# A nanobody interface with an EscE/YscE/SsaE family co-chaperone

The target is an EscE/YscE/SsaE family type III secretion system needle protein co-chaperone.

Target sequence: MTTNEHQRVMDELQALIDDTQQTLRRFETNGMDEQMPVDYEKLLDILDGAIKQQREHTQGMLSR

Starting nanobody, numbered sequentially along the chain: EVQLVESGGGLVQPGGSLRLSCAASGFPVTRYYVSWVRQAPGKGLEWIGRIKVLGGINYNPSLKSLVTISRDNSKNTLYLQMNSLRAEDTATYYCARPLRGGGIPPGSVSGLDYWGQGTTVTVSS

All structures and binding outcomes here are computed predictions, not measurements.

## The loops facing target Glu34

Relative to the starting design, which serves as the reference, R50G/K52R is predicted to bind worse. In the reference, both CDR2 residues form salt bridges with target Glu34, and Lys52 also pairs with target Asp33 and hydrogen-bonds to the backbone of target Glu28. The mutant has no reliable modeled pose. Glycine removes a positive charge and arginine reshapes another, so either could weaken the fit to this acidic patch.

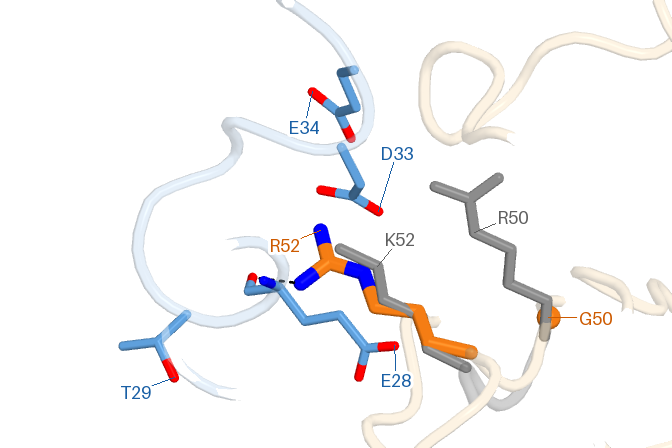
R50G/K52R beside target Glu28, Thr29, Asp33 and Glu34, with old side chains in gray, new ones in orange and target residues in blue. Dashes in these pictures mark polar contacts in a single prediction; the discussion ignores those that don't recur across predictions.

The P106D mutant is computed to bind about as strongly as the reference. Pro106 in CDR3 rests against target Glu34, whereas aspartate makes a backbone hydrogen bond to it, and binder Tyr33 gains contact with target Asp33. These gains may be offset by the cost of placing one acid near another. Proline stays.

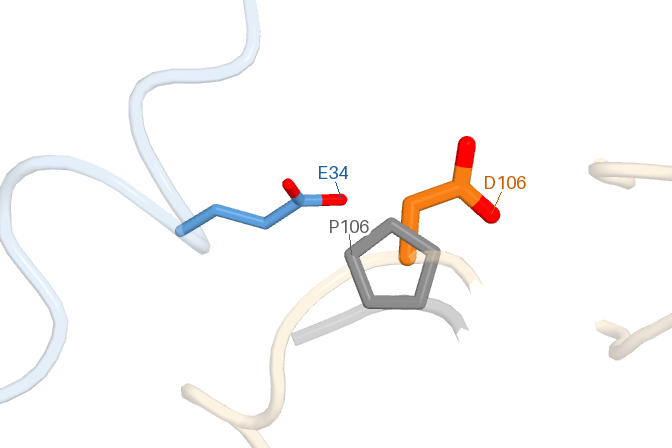
P106D beside target Glu34.

## Loop contacts along the target's helices

In this binder, L54D/I104R sharply reduces predicted binding. Leu54 in CDR2 normally lies against target Leu24, Arg25 and Glu28, while Ile104 in CDR3 only grazes target Glu34. The mutant cannot be placed with confidence. Trading a well-packed leucine for a carboxylate near target Glu28 is a plausible cause, although the arginine may also contribute.

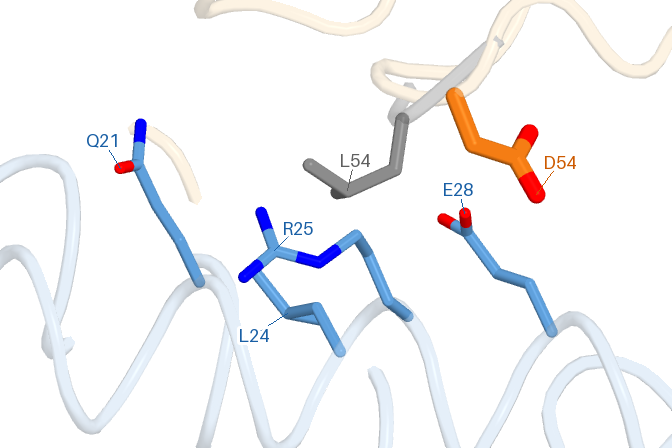
L54D with target Gln21, Leu24, Arg25 and Glu28.

With R31Y/G101Y, predicted binding goes down. In the reference, Arg31 in CDR1 leans on target Leu44 and forms a salt bridge with target Asp45, and the backbone of Gly101 in CDR3 hydrogen-bonds to target Glu41. No dependable structure emerges for the mutant, so lost charge pairing and crowding by the new rings both remain possible explanations.

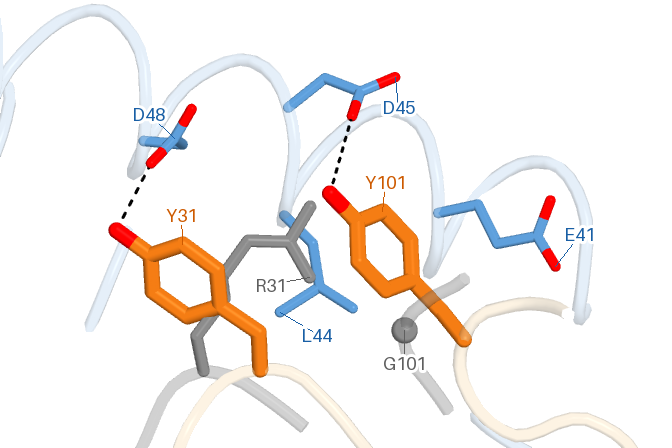
R31Y/G101Y with target Glu41, Leu44, Asp45 and Asp48.

The mutation modeled next is G55Q, and it appears to leave binding essentially unaffected. Binder position 55 in CDR2 hardly reaches target Glu28 with either residue, so the added side chain probably has little to engage. Binder Tyr33 gains contact with target Asp33 without evident benefit, and the reference is unchanged.

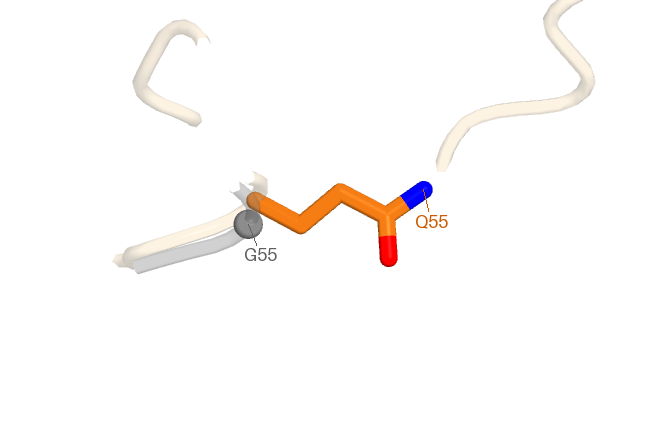
G55Q, with no target residue close enough to be drawn.

Compared with the reference, R31I/G103H is expected to bind worse. Isoleucine cannot reproduce the salt bridge from binder Arg31 to target Asp45, and histidine adds bulk where Gly103 in CDR3 skims target Asp33, Pro37 and Tyr40. With no trustworthy pose for the mutant and both positions changed together, the loss cannot be assigned to either.

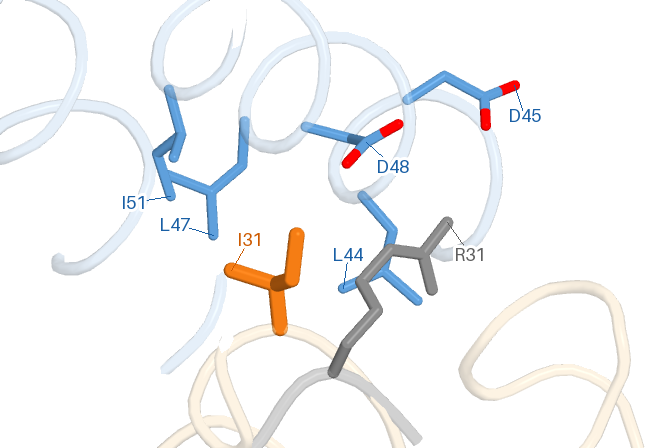
R31I with target Leu44, Asp45, Leu47, Asp48 and Ile51.

The L54W mutant is predicted to bind more weakly than the reference. Tryptophan keeps the hydrophobic character of binder Leu54 but is much larger and more rigid. Its placement is uncertain, yet the result suggests that the surface formed by target Leu24, Arg25 and Glu28 is selective about shape.

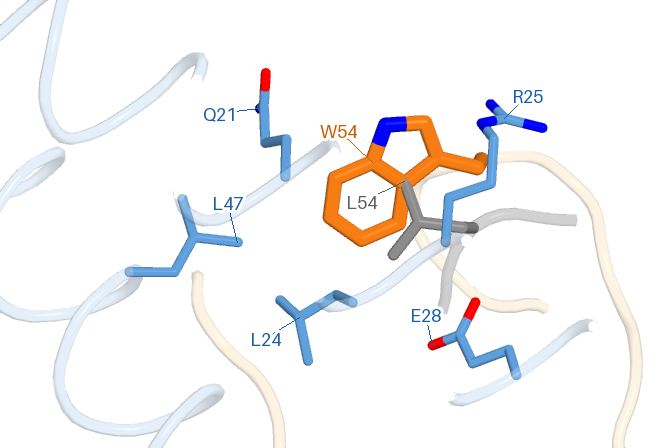
L54W with target Gln21, Leu24, Arg25, Glu28 and Leu47.

On its own, R31N reduces computed binding. Asparagine is shorter than arginine and neutral, so it cannot form the salt bridge with target Asp45 and has less to lay against target Leu44. This reading is an inference, since the mutant has no reliable pose, but it agrees with the tyrosine and isoleucine mutants, which also lack the charge. Binder Arg31 stays.

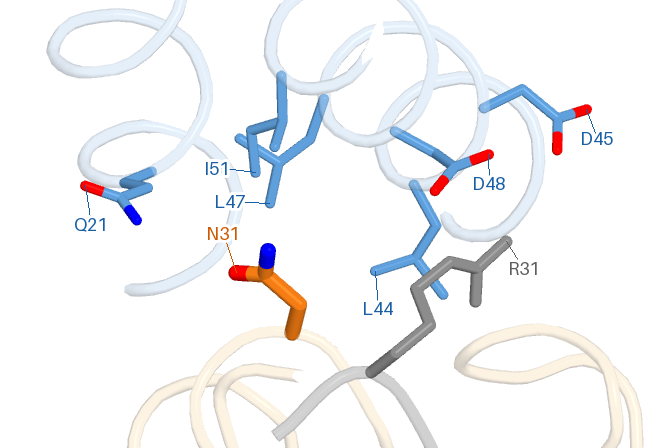
R31N with nearby target residues, including Leu44, Asp45 and Asp48.

With G55A/I104L, predicted binding stays about level. Before and after, binder position 55 only brushes target Glu28 and binder position 104 only brushes target Glu34, while binder Tyr33 again gains contact with target Asp33. Conservative changes at these margins seem tolerated, and the starting design remains the reference.

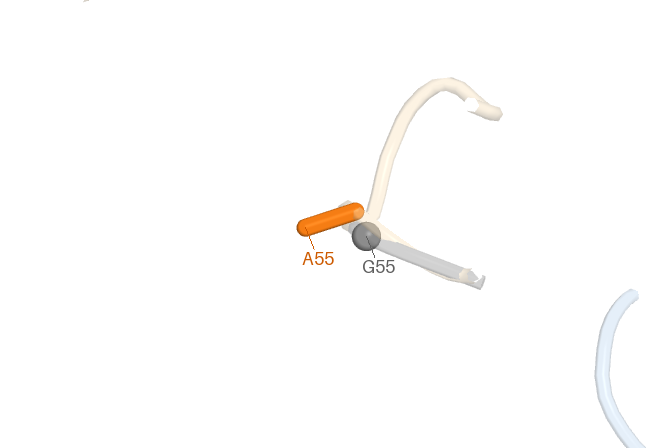
G55A, with no target residue near enough to show.

## Around target Glu28 and Glu41

Modeled together, G56V/R100Y appears to enhance binding. Val56 in CDR2 packs against target Glu28, which glycine scarcely reached, and binder Leu54 trades its packing on that residue for contact with target Gln21. In CDR3, Tyr100 gives up the packing and salt bridge that Arg100 made with target Glu41. The new valine contact may outweigh that loss, though neither mutation is tested alone. This mutant becomes the reference.

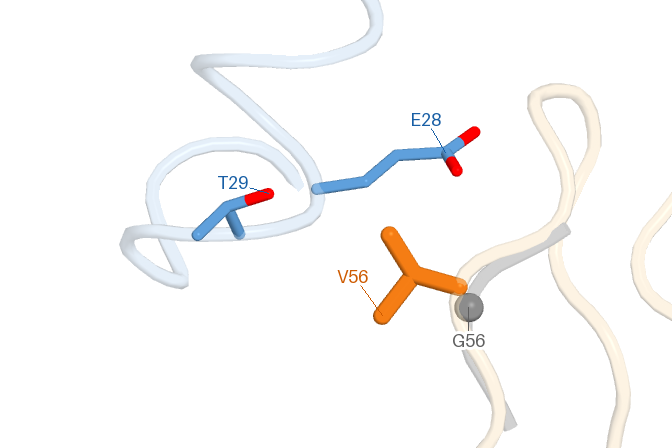
G56V beside target Glu28 and Thr29.

Relative to the new reference, L54F is predicted to bind worse. Phenylalanine keeps leucine's contacts with target Gln21, Leu24 and Arg25 and the backbone hydrogen bond to target Glu28, and it adds packing on that glutamate. The contacts therefore do not explain the loss. Taken with L54W, the result suggests that an aromatic ring fits here less well than leucine.

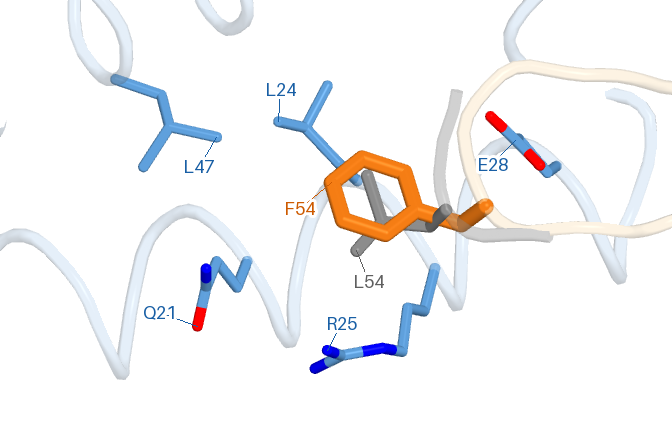
L54F with target Gln21, Leu24, Arg25, Glu28 and Leu47.

The Y100H mutant is computed to bind about as well as the reference. Neither ring makes more than glancing contact with target Glu41, which may be why they are interchangeable. The binder keeps Tyr100.

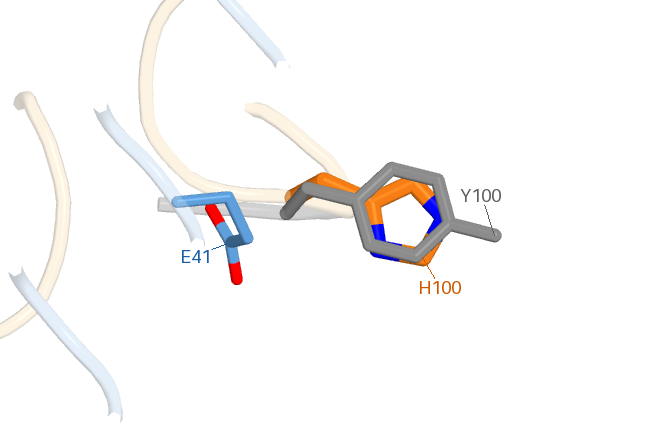
Y100H beside target Glu41.

## The target surface from Asp33 to Leu44

In this binder, Y33F does not appreciably alter predicted binding. Tyr33 in CDR1 hydrogen-bonds to target Asp33 and rests on target Tyr40. Phenylalanine lacks the hydroxyl for that bond but packs against both residues, and a hydrogen bond appears between the backbones of binder Gly103 and target Asp33. The new bond may compensate for the old one. Tyrosine is retained.

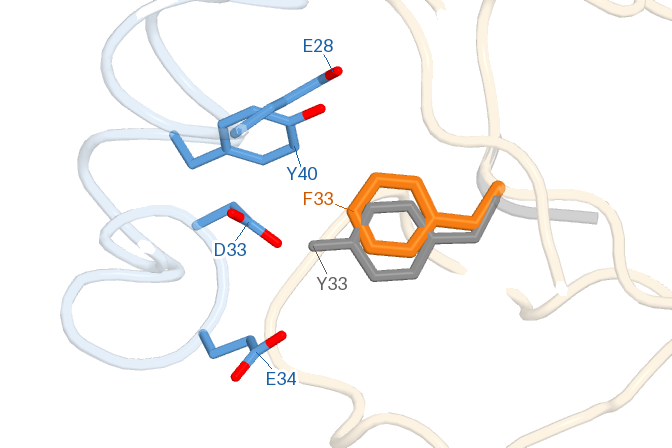
Y33F with target Glu28, Asp33, Glu34 and Tyr40.

With G101P, predicted binding goes up. Proline gives up glycine's backbone hydrogen bond to target Glu41 and instead packs against target Glu41 and Leu44, while binder Gly103 bonds backbone to backbone with target Asp33. Elsewhere, binder Arg31 loses a salt bridge with target Glu41, and binder Pro106 loses its packing on target Glu34. The ring probably helps by adding nonpolar contact and restraining a glycine-rich loop. Pro101 joins the reference.

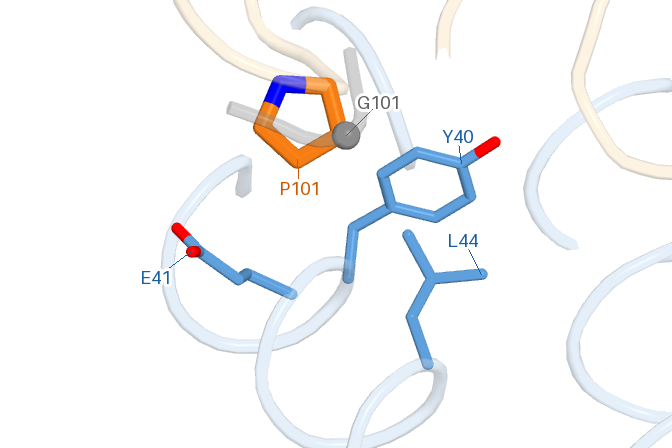
G101P with target Tyr40, Glu41 and Leu44.

Y33F is modeled again, now alongside binder Pro101, and it appears to impair binding. Phenylalanine again packs on target Asp33 and Tyr40 without the hydrogen bond. Binder Leu54 and Pro106 gain packing on target Glu28 and Glu34, respectively, but binder Arg31 comes away from target Leu44. This reference already has the backbone bond from binder Gly103, so perhaps that bond can no longer offset the missing hydroxyl. A mutation that is neutral in one background can be costly in another, and tyrosine stays.

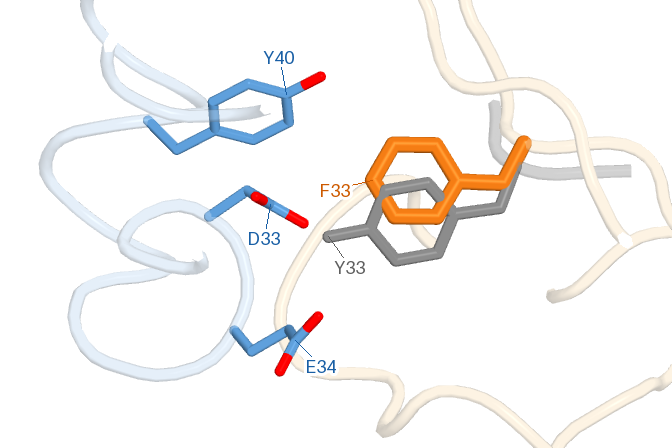
Y33F with target Asp33, Glu34 and Tyr40.

## CDR2 and CDR3 near target Glu28 and Asp33

Relative to the reference, V53A is expected to bind better. Alanine keeps this CDR2 position's backbone hydrogen bond to target Glu28 but loses valine's contacts with target Tyr40 and Leu44. Binder Tyr33 also loses its packing on target Tyr40, while binder Leu54 regains packing on target Glu28. The contacts alone do not clearly explain the gain, though a smaller side chain may let the loop settle more comfortably. Ala53 is carried into the reference.

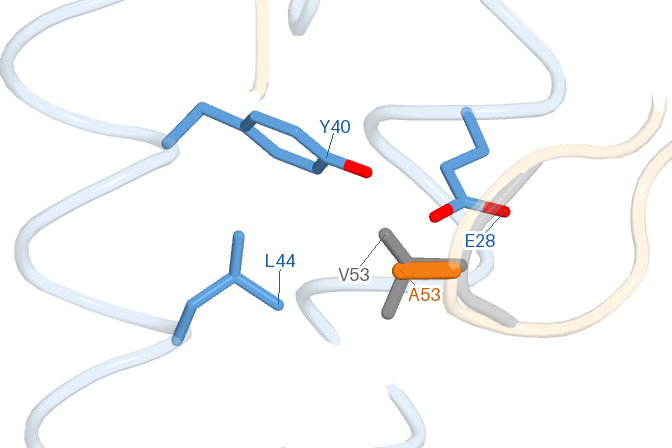
V53A with target Glu28, Tyr40 and Leu44.

The V56I mutant is predicted to bind about as strongly as the reference. Isoleucine packs against target Glu28 as valine does and adds a backbone hydrogen bond to it, with no clear benefit. Either branched side chain seems sufficient, and the binder keeps Val56.

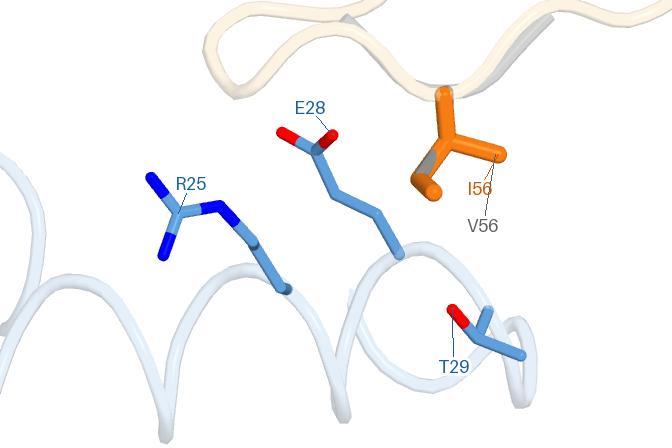
V56I with target Arg25, Glu28 and Thr29.

In this binder, G103K greatly reduces computed binding. The hydrogen bond between the backbones of binder Gly103 and target Asp33 disappears. Lysine rests on target Pro37 instead, and binder Tyr33 regains contact with target Tyr40. A positive charge might seem suited to so acidic a surface, but the close backbone approach probably depends on glycine's small size or flexibility. Glycine stays.

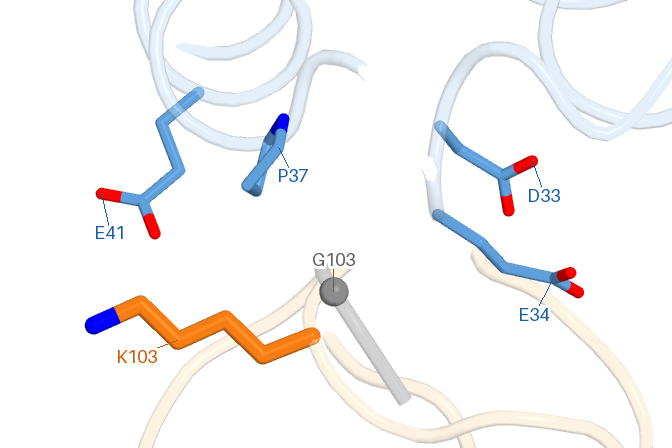
G103K with target Asp33, Glu34, Pro37 and Glu41.

With A53V/P105R, predicted binding falls steeply. Binder Val53 keeps the backbone bond to target Glu28 and touches target Leu44 again, while binder Tyr33 and Pro106 recover packing on target Tyr40 and Glu34, respectively. Position 105 in CDR3 hardly meets target Glu34 as either proline or arginine. These contacts do not account for the drop. Undoing the favorable V53A likely explains part of it, and losing proline may loosen the loop. Neither mutation is kept.

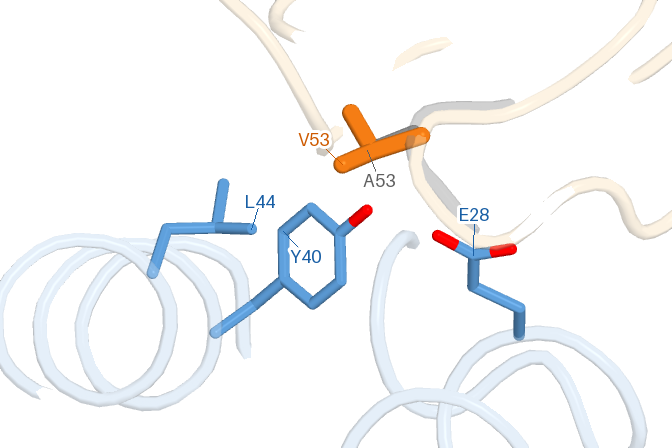
A53V with target Glu28, Tyr40 and Leu44.

## The whole interface

The best design carries V53A/G56V/R100Y/G101P. It is predicted to bind far better than the starting nanobody, and its interface is modeled with confidence.

Final sequence: EVQLVESGGGLVQPGGSLRLSCAASGFPVTRYYVSWVRQAPGKGLEWIGRIKALGVINYNPSLKSLVTISRDNSKNTLYLQMNSLRAEDTATYYCARPLYPGGIPPGSVSGLDYWGQGTTVTVSS

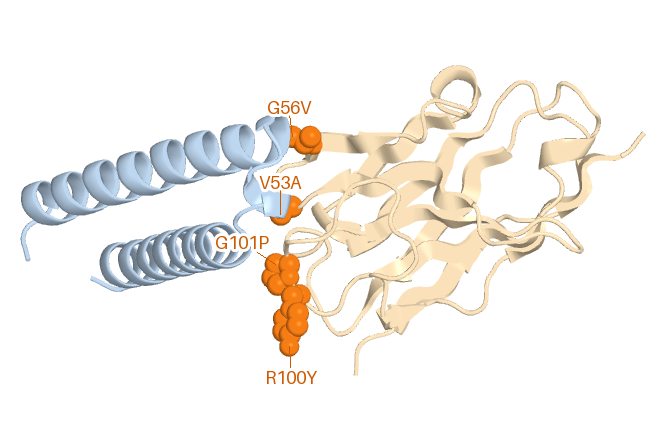
The whole final complex, with the target in pale blue, the binder in pale orange and the side chains that differ from the start as orange spheres.

The predictions favor a binder that meets this target's acidic helices with positive charge at specific places. Binder Arg31 pairs with target Asp45 and Asp48 while lying against target Leu44. Binder Arg50 and Lys52, tested only together, both pair with target Glu34, and the lysine also reaches target Asp33. Charge is not needed everywhere, since the salt bridge from binder position 100 can be given up when Val56 comes with the change.

Around target Glu28, the favored CDR2 has a small alanine at 53, leucine at 54 and valine or isoleucine at 56. In CDR3, the predictions favor Pro101 against target Glu41 and Leu44, and Gly103 against the backbone of target Asp33. With that proline present, binder position 33 does better as a tyrosine that can hydrogen-bond to target Asp33. Binder positions 55, 104 and 106 tolerate some changes but show no gain from them.

The changes to avoid in the binder, by these predictions, are a neutral residue at 31, an aromatic ring or probably an acid at 54, a return to valine at 53 and a long side chain at 103. Across this interface, the fit of the loops appears to matter more than added side-chain contact.